# A nanobody at the strands of a BON domain-containing protein

A methionine sat on a strand of the target, a bacterial BON domain-containing protein, offering its flexible, nonpolar side chain to a nanobody. A phenylalanine lay two residues before it, and a loop glycine came directly after. The structures and changes in binding described here were all computed, and none was measured.

Target sequence: MVDDWTINVRVETELVKNWVDTKQIDFSTISGVVYIKGKLDFQLDVFVNPNEQDYFERKAMVEVEKLKRVERNIKKIPGVRAVKFELENWFKMGARWVKLKTQVIPGNK

Starting nanobody, numbered sequentially along its chain: EVQLVESGGGLVQPGGSLTLSCAASGSGVGRATYAWYRQAPGKKRELVAGINSNFLTAYMDSVKGRFTISRDNAKNSVYLQMNSLRAEDTAVYYCAAELFIGLRPIQYWGQGTLVTVSS

The predicted pose of the binder on its target:
């Protein structure tokens, strides 16, 4: 039986392996249920050319692919019963992920 | 068991407006995440807009700025205000809800309401 501490360590490893910036994420495991909260961003400059015209859309597509992988891999950790995301910058329903544009550009009138 | 009933569809001219409603009933509907999907003939069902239990909203780029999703937990209802309608918005619109029953996310769907945008 894998305890919640061991699960939490493996969750952190999976996030780091997929280039998630963990500084704005709060994750915890309670009785085998993994909770992932906060703002989830990736260190993706190495994966998407920032000079491309559709950079933000292409970046979001790569981020979705990595999020699906993270969710899948965390679910495979022994002892994990469920994974619940409560993110500030992502909308999730079923397998559908949509990155939210949470920045308002103030004063650019 | 959660049940969703859509209403408000109809025929409207390009540039017009419609408000779709989704009445939710059942245990836990206040905790659900809701979304509107649409399906045009011969096409895959696609997400239009979503709203979670903390009132965080999401929109597909094709409707952003024209459509507004909202929810009223006192009435267990979800709304889609559709403005500046275009012919490509013609579709059957479905209300969907996702709610955790124990550890499993369960999705519930309405029967759909038809929106036709035509001259």
């Amino acid at each position: 039986m894998v305890d919640d501490w061991t699960i939490n360590v493996r969750v952190e490893t999976e996030l780091v392996k997929n280039w998630v910036d963990t500084k704005q994420i709060d994750f915890s495991t309670i009785s085998g249920v993994v909770y992932i909260k906060g703002k989830l961003d990736f260190q993706l400059d190495v994966f998407v050319n920032p000079n491309e015209q559709d950079y933000f859309e292409r970046k979001a597509m790569v981020e979705v692919e990595k999020l699906k992988r993270v969710e899948r891999n965390i679910k495979k950790i022994p002892g994990v019963r469920a994974v619940k995301f409560e993110l500030e910058n992502w909308f999730k329903m079923g397998a559908r992920w949509v990155k939210l544009k949470t920045q308002v550009i103030p004063g650019n009138k | 068991e959660v049940q969703l009933v859509e209403s408000g569809g109809g025929l409207v001219q390009p540039g017009g407006s419609l408000t779709l409603s989704c009445a939710a009933s059942g245990s836990g509907v206040g905790r659900a995440t809701y979304a509107w999907y649409r399906q045009a003939p011969g096409k895959k069902r696609e997400l239009v807009a979503g709203i979670n239990s903390n009132f965080l909203t999401a929109y597909m780029d094709s409707v952003k700025g024209r459509f507004t999703i909202s929810r009223d937990n006192a009435k267990n209802s979800v709304y889609l205000q559709m403005n500046s309608l275009r012919a490509e918005d013609t579709a059957v619109y479905y209300c969907a809800a996702e709610l955790f029953i124990g550890l499993r996310p369960i999705q519930y769907w309405g029967q759909g309401t038809l929106v036709t945008v035509s001259s």

In the starting model, that methionine, target M93, lay against binder A35 and E98, while target F91 met binder T33 and A58. Each design was made from the best so far, the incumbent, and compared with it.

## A96→Q + E98→W

With A96→Q + E98→W, the nanobody was predicted to bind far more loosely. In CDR3, A96 had grazed target M93, while E98 had rested on it and hydrogen-bonded to the backbone of target G94. The variant had no reliable pose. Crowding was a plausible cause, though neither mutation was isolated.

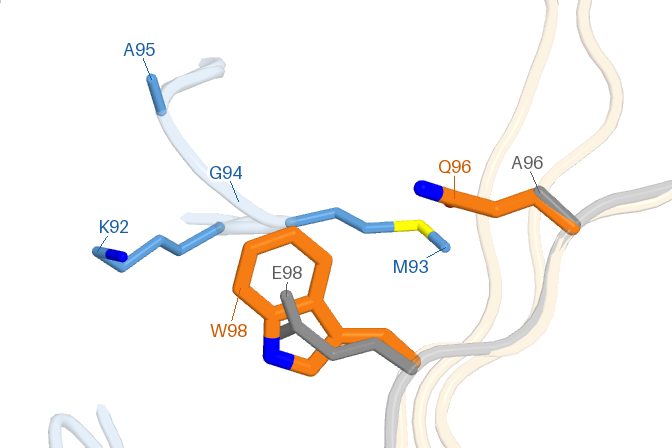
A96→Q + E98→W laid onto the earlier pose, with old side chains gray, new ones orange and target K92, M93, G94 and A95 blue. These views use one predicted model apiece and draw its polar contacts as dashes; the text counts only contacts that most of the models share.

## L103→D

Mutated by L103→D, the binder was expected to hold the target less strongly. This CDR3 leucine had lain against target R81 and A82. Aspartate kept the A82 contact and formed a salt bridge with R81, which apparently did not repay the loss of nonpolar surface.

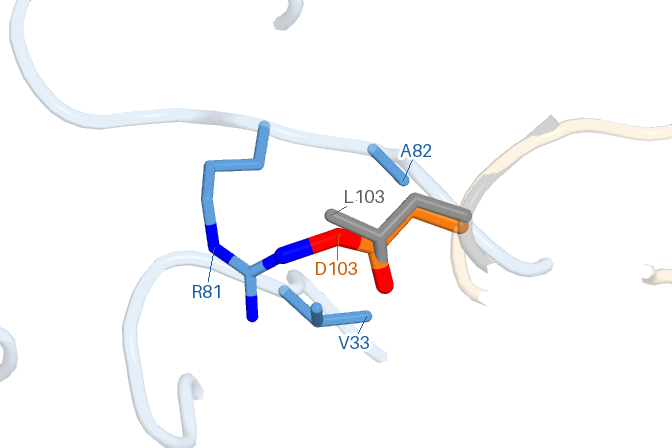
L103→D beside target V33, R81 and A82.

## A96→L

A96→L appeared detrimental to predicted binding. The CDR3 alanine had only brushed target M93, and with leucine the complex could not be modelled with confidence. A light contact, it seemed, did not imply room for a larger side chain.

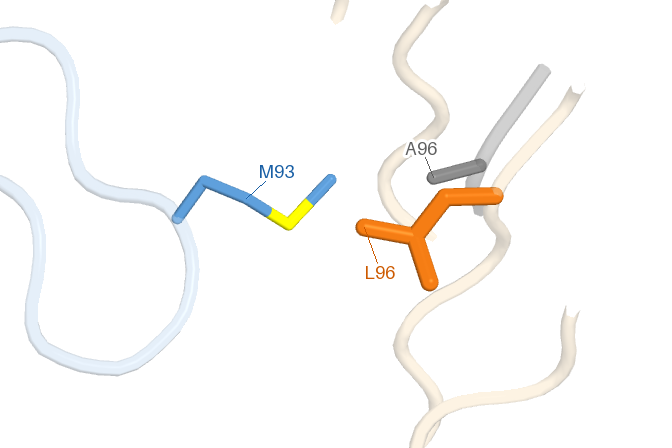
A96→L beside target M93.

## T57→M + E98→F

T57→M + E98→F made computed binding much looser. T57, in CDR2, had scarcely reached target L100, whereas E98 had engaged target M93 and G94. No dependable pose emerged. A phenyl ring cannot accept a hydrogen bond as glutamate does, but the methionine may have shared the blame.

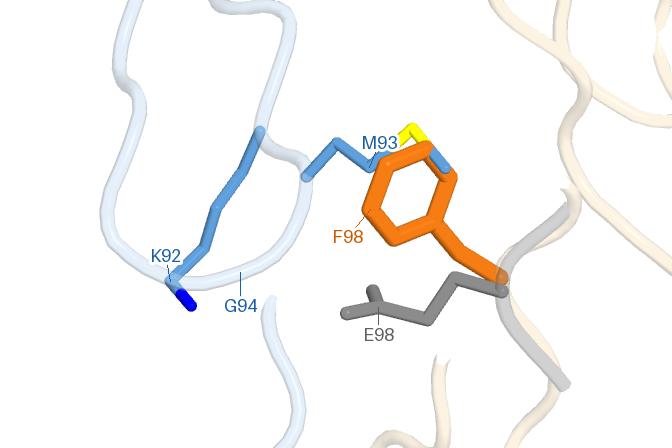
E98→F laid onto the earlier pose, near target K92, M93 and G94.

## A35→M + A58→W

Carrying A35→M + A58→W, the nanobody was predicted to bind far less strongly. A35 in CDR1 had touched target M93, and A58 in CDR2 had touched target F91 and L100. The variant could not be placed reliably, perhaps because one or both larger side chains held the surfaces apart.

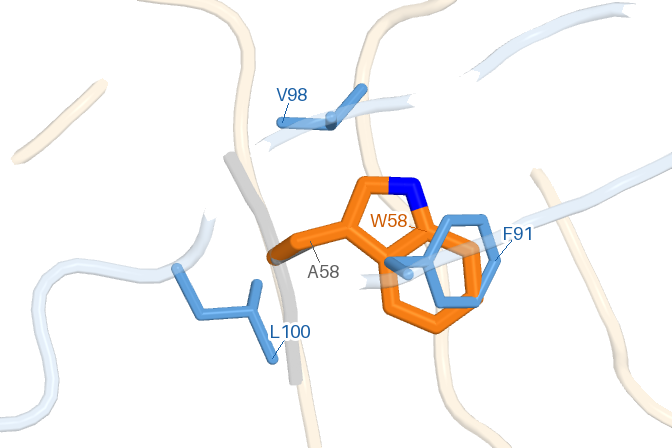
A58→W laid onto the earlier pose, near target F91, V98 and L100.

## A58→L + Q107→Y

A58→L + Q107→Y appeared highly detrimental to modelled binding. A branched side chain replaced the methyl facing target F91 and L100, and a ring replaced the CDR3 glutamine that had skimmed target M93 and G94. Without a trustworthy pose, the contacts could not explain the loss.

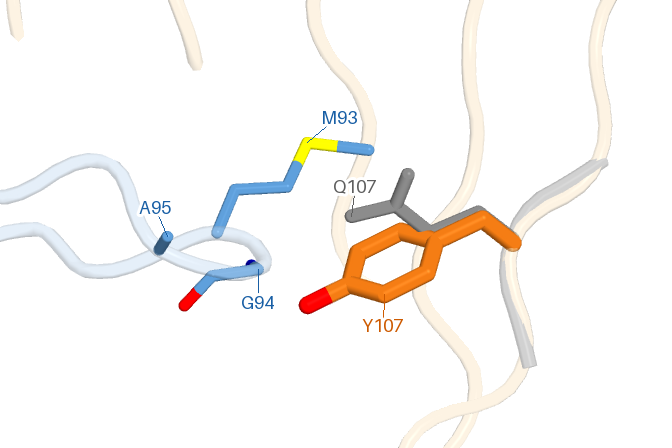
Q107→Y laid onto the earlier pose, near target M93, G94 and A95.

## Q107→M

Q107→M gave tighter predicted binding, and this design became the incumbent. Where glutamine had hardly met target M93 and G94, methionine settled against M93. An unbranched, nonpolar chain probably suited the spot because it could mould itself to the target's own methionine without burying an amide.

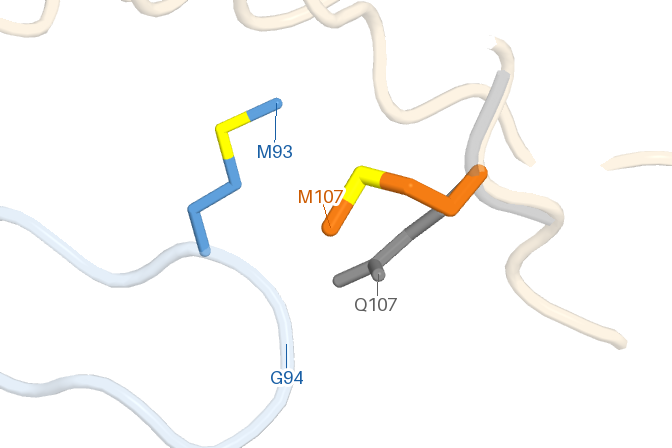
Q107→M beside target M93 and G94.

## N52→L + T57→W

After N52→L + T57→W, the binder was expected to bind much less strongly. Both CDR2 residues had made only glancing contacts, N52 with target L87 and F91, and T57 with target L100. Hydrophobic replacements might have seemed a match for those neighbours, yet they yielded no credible pose, leaving the cause unresolved.

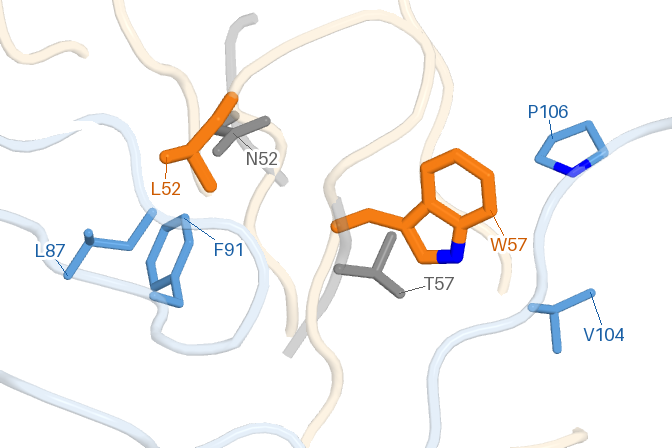
N52→L + T57→W with target L87, F91, V104 and P106.

## T57→L + P105→D

T57→L + P105→D appeared beneficial to computed binding, and both mutations were carried forward. Position 57 exchanged its faint touch on target L100 for packing against target P106. In CDR3, P105 had lacked a steady partner, whereas aspartate formed a salt bridge with target K84. The pose also shifted, bringing binder F100 against target A82, so the gain could not be assigned to one mutation.

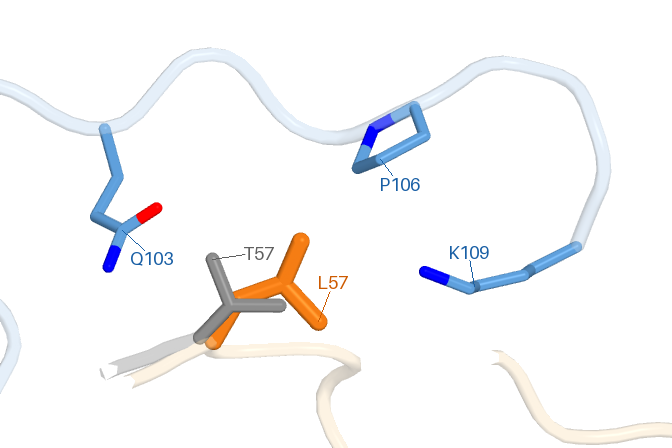
T57→L with target Q103, P106 and K109.

## E98→V

With E98→V, predicted binding was far looser. Glutamate had supplied both packing on target M93 and a hydrogen bond to the target's G94 backbone, and the valine variant found no convincing pose. Since valine is small, the result suggested that polarity mattered here, beyond any limit on size.

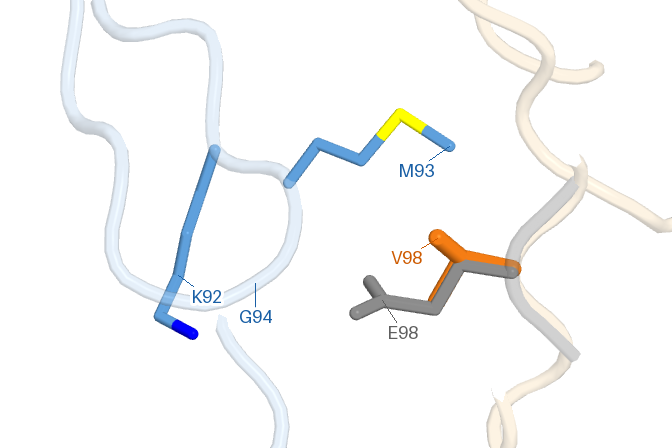
E98→V laid onto the earlier pose, near target K92, M93 and G94.

## A58→H + D105→W

Mutated by A58→H + D105→W, the nanobody was modelled as binding much less strongly. Histidine kept the alanine's contacts, by then target F91 and V98, and added target L100. Tryptophan leaned on target K84 in place of the salt bridge, and binder F100 lost its contact with that lysine. Losing the charge pair may have hurt, as may setting a polar ring on a nonpolar patch.

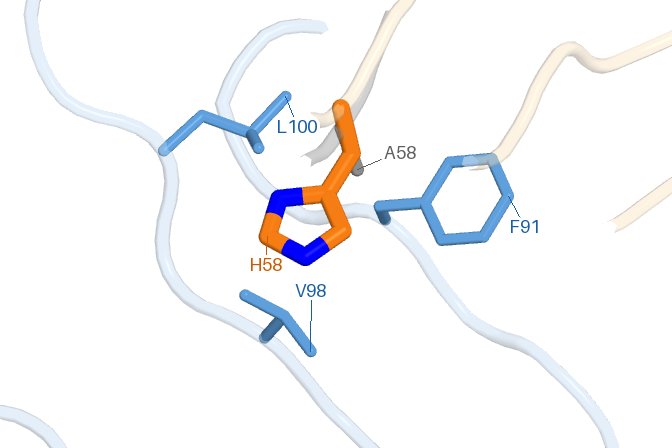
A58→H beside target F91, V98 and L100.

## A58→M + F100→Y

A58→M + F100→Y appeared favorable for predicted binding and gave the next incumbent. Methionine retained target F91 and V98 and reached target L100, plausibly bending to fit that hydrophobic patch. In CDR3, tyrosine kept the phenylalanine's contacts with target A82 and K84 but lost target V33. Binder framework residue Y37 also came against target M93. The two mutations' shares were not separated.

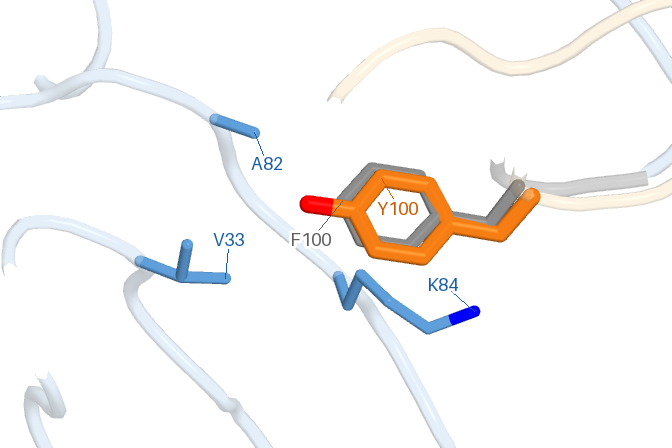
F100→Y beside target V33, A82 and K84.

## M58→A + L103→P

M58→A + L103→P loosened computed binding greatly. Alanine still touched target F91 and V98 but no longer reached L100. Proline preserved the contact with target R81, though it may have constrained CDR3. Elsewhere, binder Y37 parted from target M93 and binder L56 from target E88, suggesting a broader loss of fit.

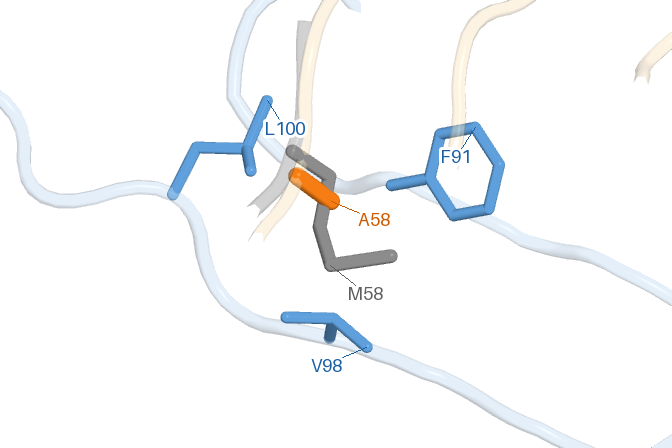
M58→A beside target F91, V98 and L100.

## G50→Y + L57→S

Given G50→Y + L57→S, the binder was predicted to bind far less strongly. In the incumbent's CDR2, G50 had just grazed target F91, and L57 had only brushed target L100. No reliable pose remained. Tyrosine may have needed space that only glycine left free, although the serine could also have contributed.

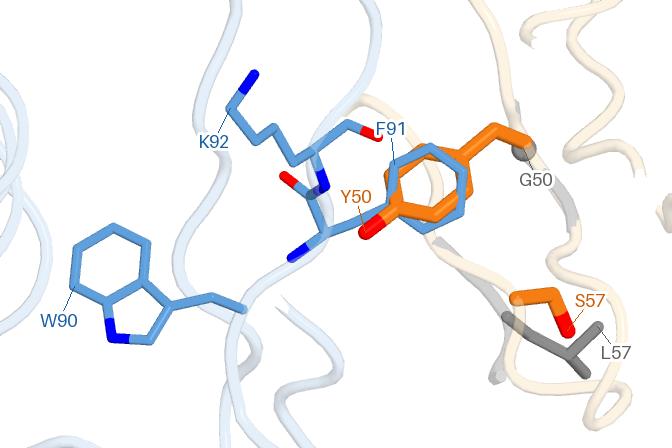
G50→Y + L57→S laid onto the earlier pose, near target W90, F91 and K92.

## E98→T

E98→T appeared beneficial to modelled binding and was kept. Threonine gave up the hydrogen bond to the target backbone but nestled against target M93 and G94. Binder L47 gained contact with target R96, binder L56 met target F91, and binder D61 formed a salt bridge with target K101. Meanwhile, binder T33 left target M93, and binder Y100 left target A82 and K84.

Threonine resembles valine in shape, so its hydroxyl may explain their opposite outcomes. The contacts did not establish this, however, and valine had been tried on an earlier incumbent.

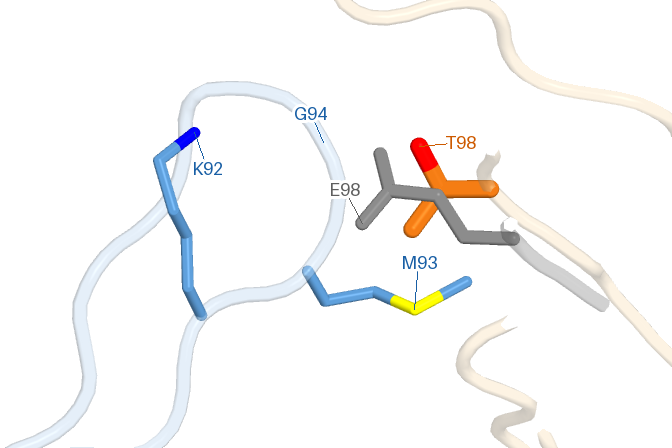
E98→T beside target K92, M93 and G94.

## A35→L

With A35→L, the nanobody was expected to bind far more loosely. Alanine had already reached target M93, and leucine left the complex without a dependable pose. Consistent with the earlier pair containing A35→M, this single mutation suggested room for little more than a methyl group.

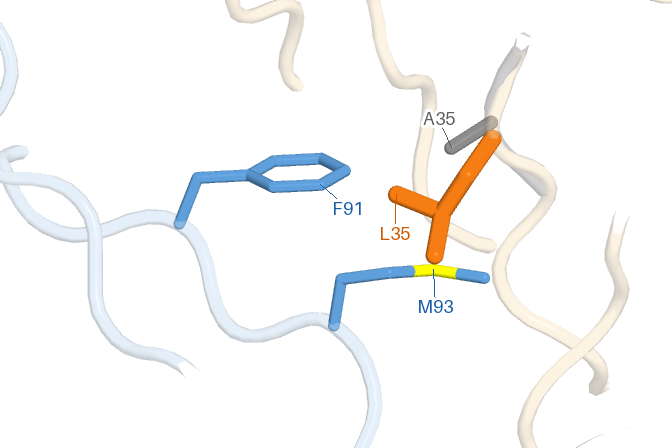
A35→L laid onto the earlier pose, near target F91 and M93.

## N54→D + M107→V

Mutated by N54→D + M107→V, the binder was predicted to hold much less strongly. N54 in CDR2 had lightly touched target E86, and M107 had lain against target M93 and G94. Neither replacement made steady contact, the pose moved, and binder D61 lost its salt bridge with target K101. Valine was probably too short, though a new negative charge near E86 may also have counted.

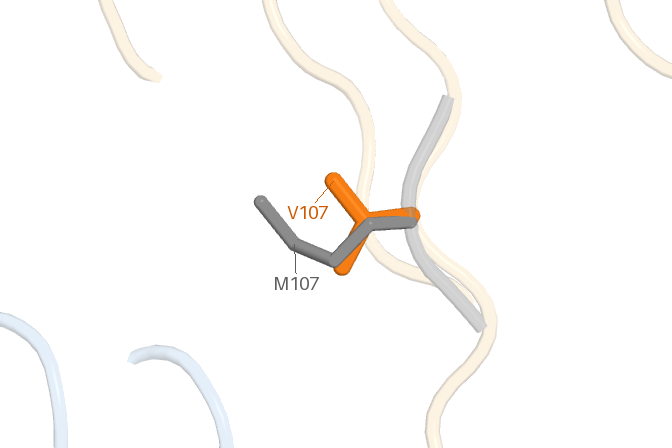
M107→V, with the old binder laid onto the new pose and no target residue close enough to be drawn.

## The final design and what the target favored

The best design combined T57→L + A58→M + E98→T + F100→Y + P105→D + Q107→M. Its predicted binding was far better than that of the start, and its interface was modelled with confidence.

Final sequence: EVQLVESGGGLVQPGGSLTLSCAASGSGVGRATYAWYRQAPGKKRELVAGINSNFLLMYMDSVKGRFTISRDNAKNSVYLQMNSLRAEDTAVYYCAATLYIGLRDIMYWGQGTLVTVSS

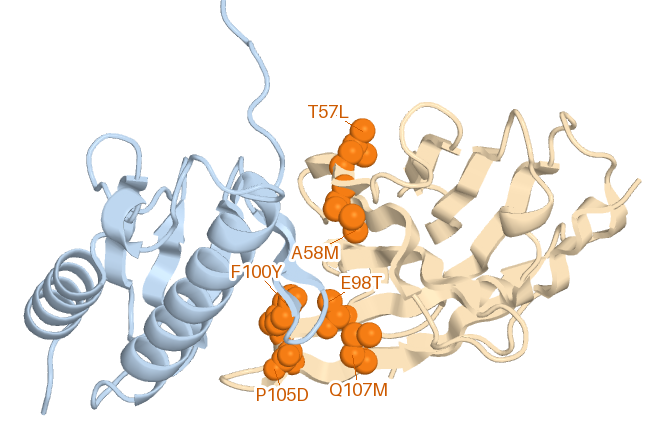
The whole final complex, with the target pale blue, the binder pale orange and side chains that differ from the start as orange spheres.

The predictions favored surrounding target M93 with side chains of well-matched size: a tiny one at binder position 35, the ring of Y37, a small polar one at 98 and a flexible nonpolar one at 107. Target F91 anchored a second patch, met by binder T33, L56 and M58, with the methionine also reaching target V98 and L100. Support for methionine at 58, like that for leucine at 57 and aspartate at 105, came only from paired mutations.

Polar contacts completed the modelled interface. Binder D61 paired with target K101, and binder D105 had switched from target K84 to K92. Binder Y100 hydrogen-bonded to the target backbone at K92 and G94. Beside target R81, however, leucine at binder position 103 was preferred to a complementary charge.

The predictions argued against enlarging binder A35 or A96 and against valine at 98. Less directly, through paired mutations, they disfavored aromatic rings at 50, 58 and 98, and a short side chain at 107.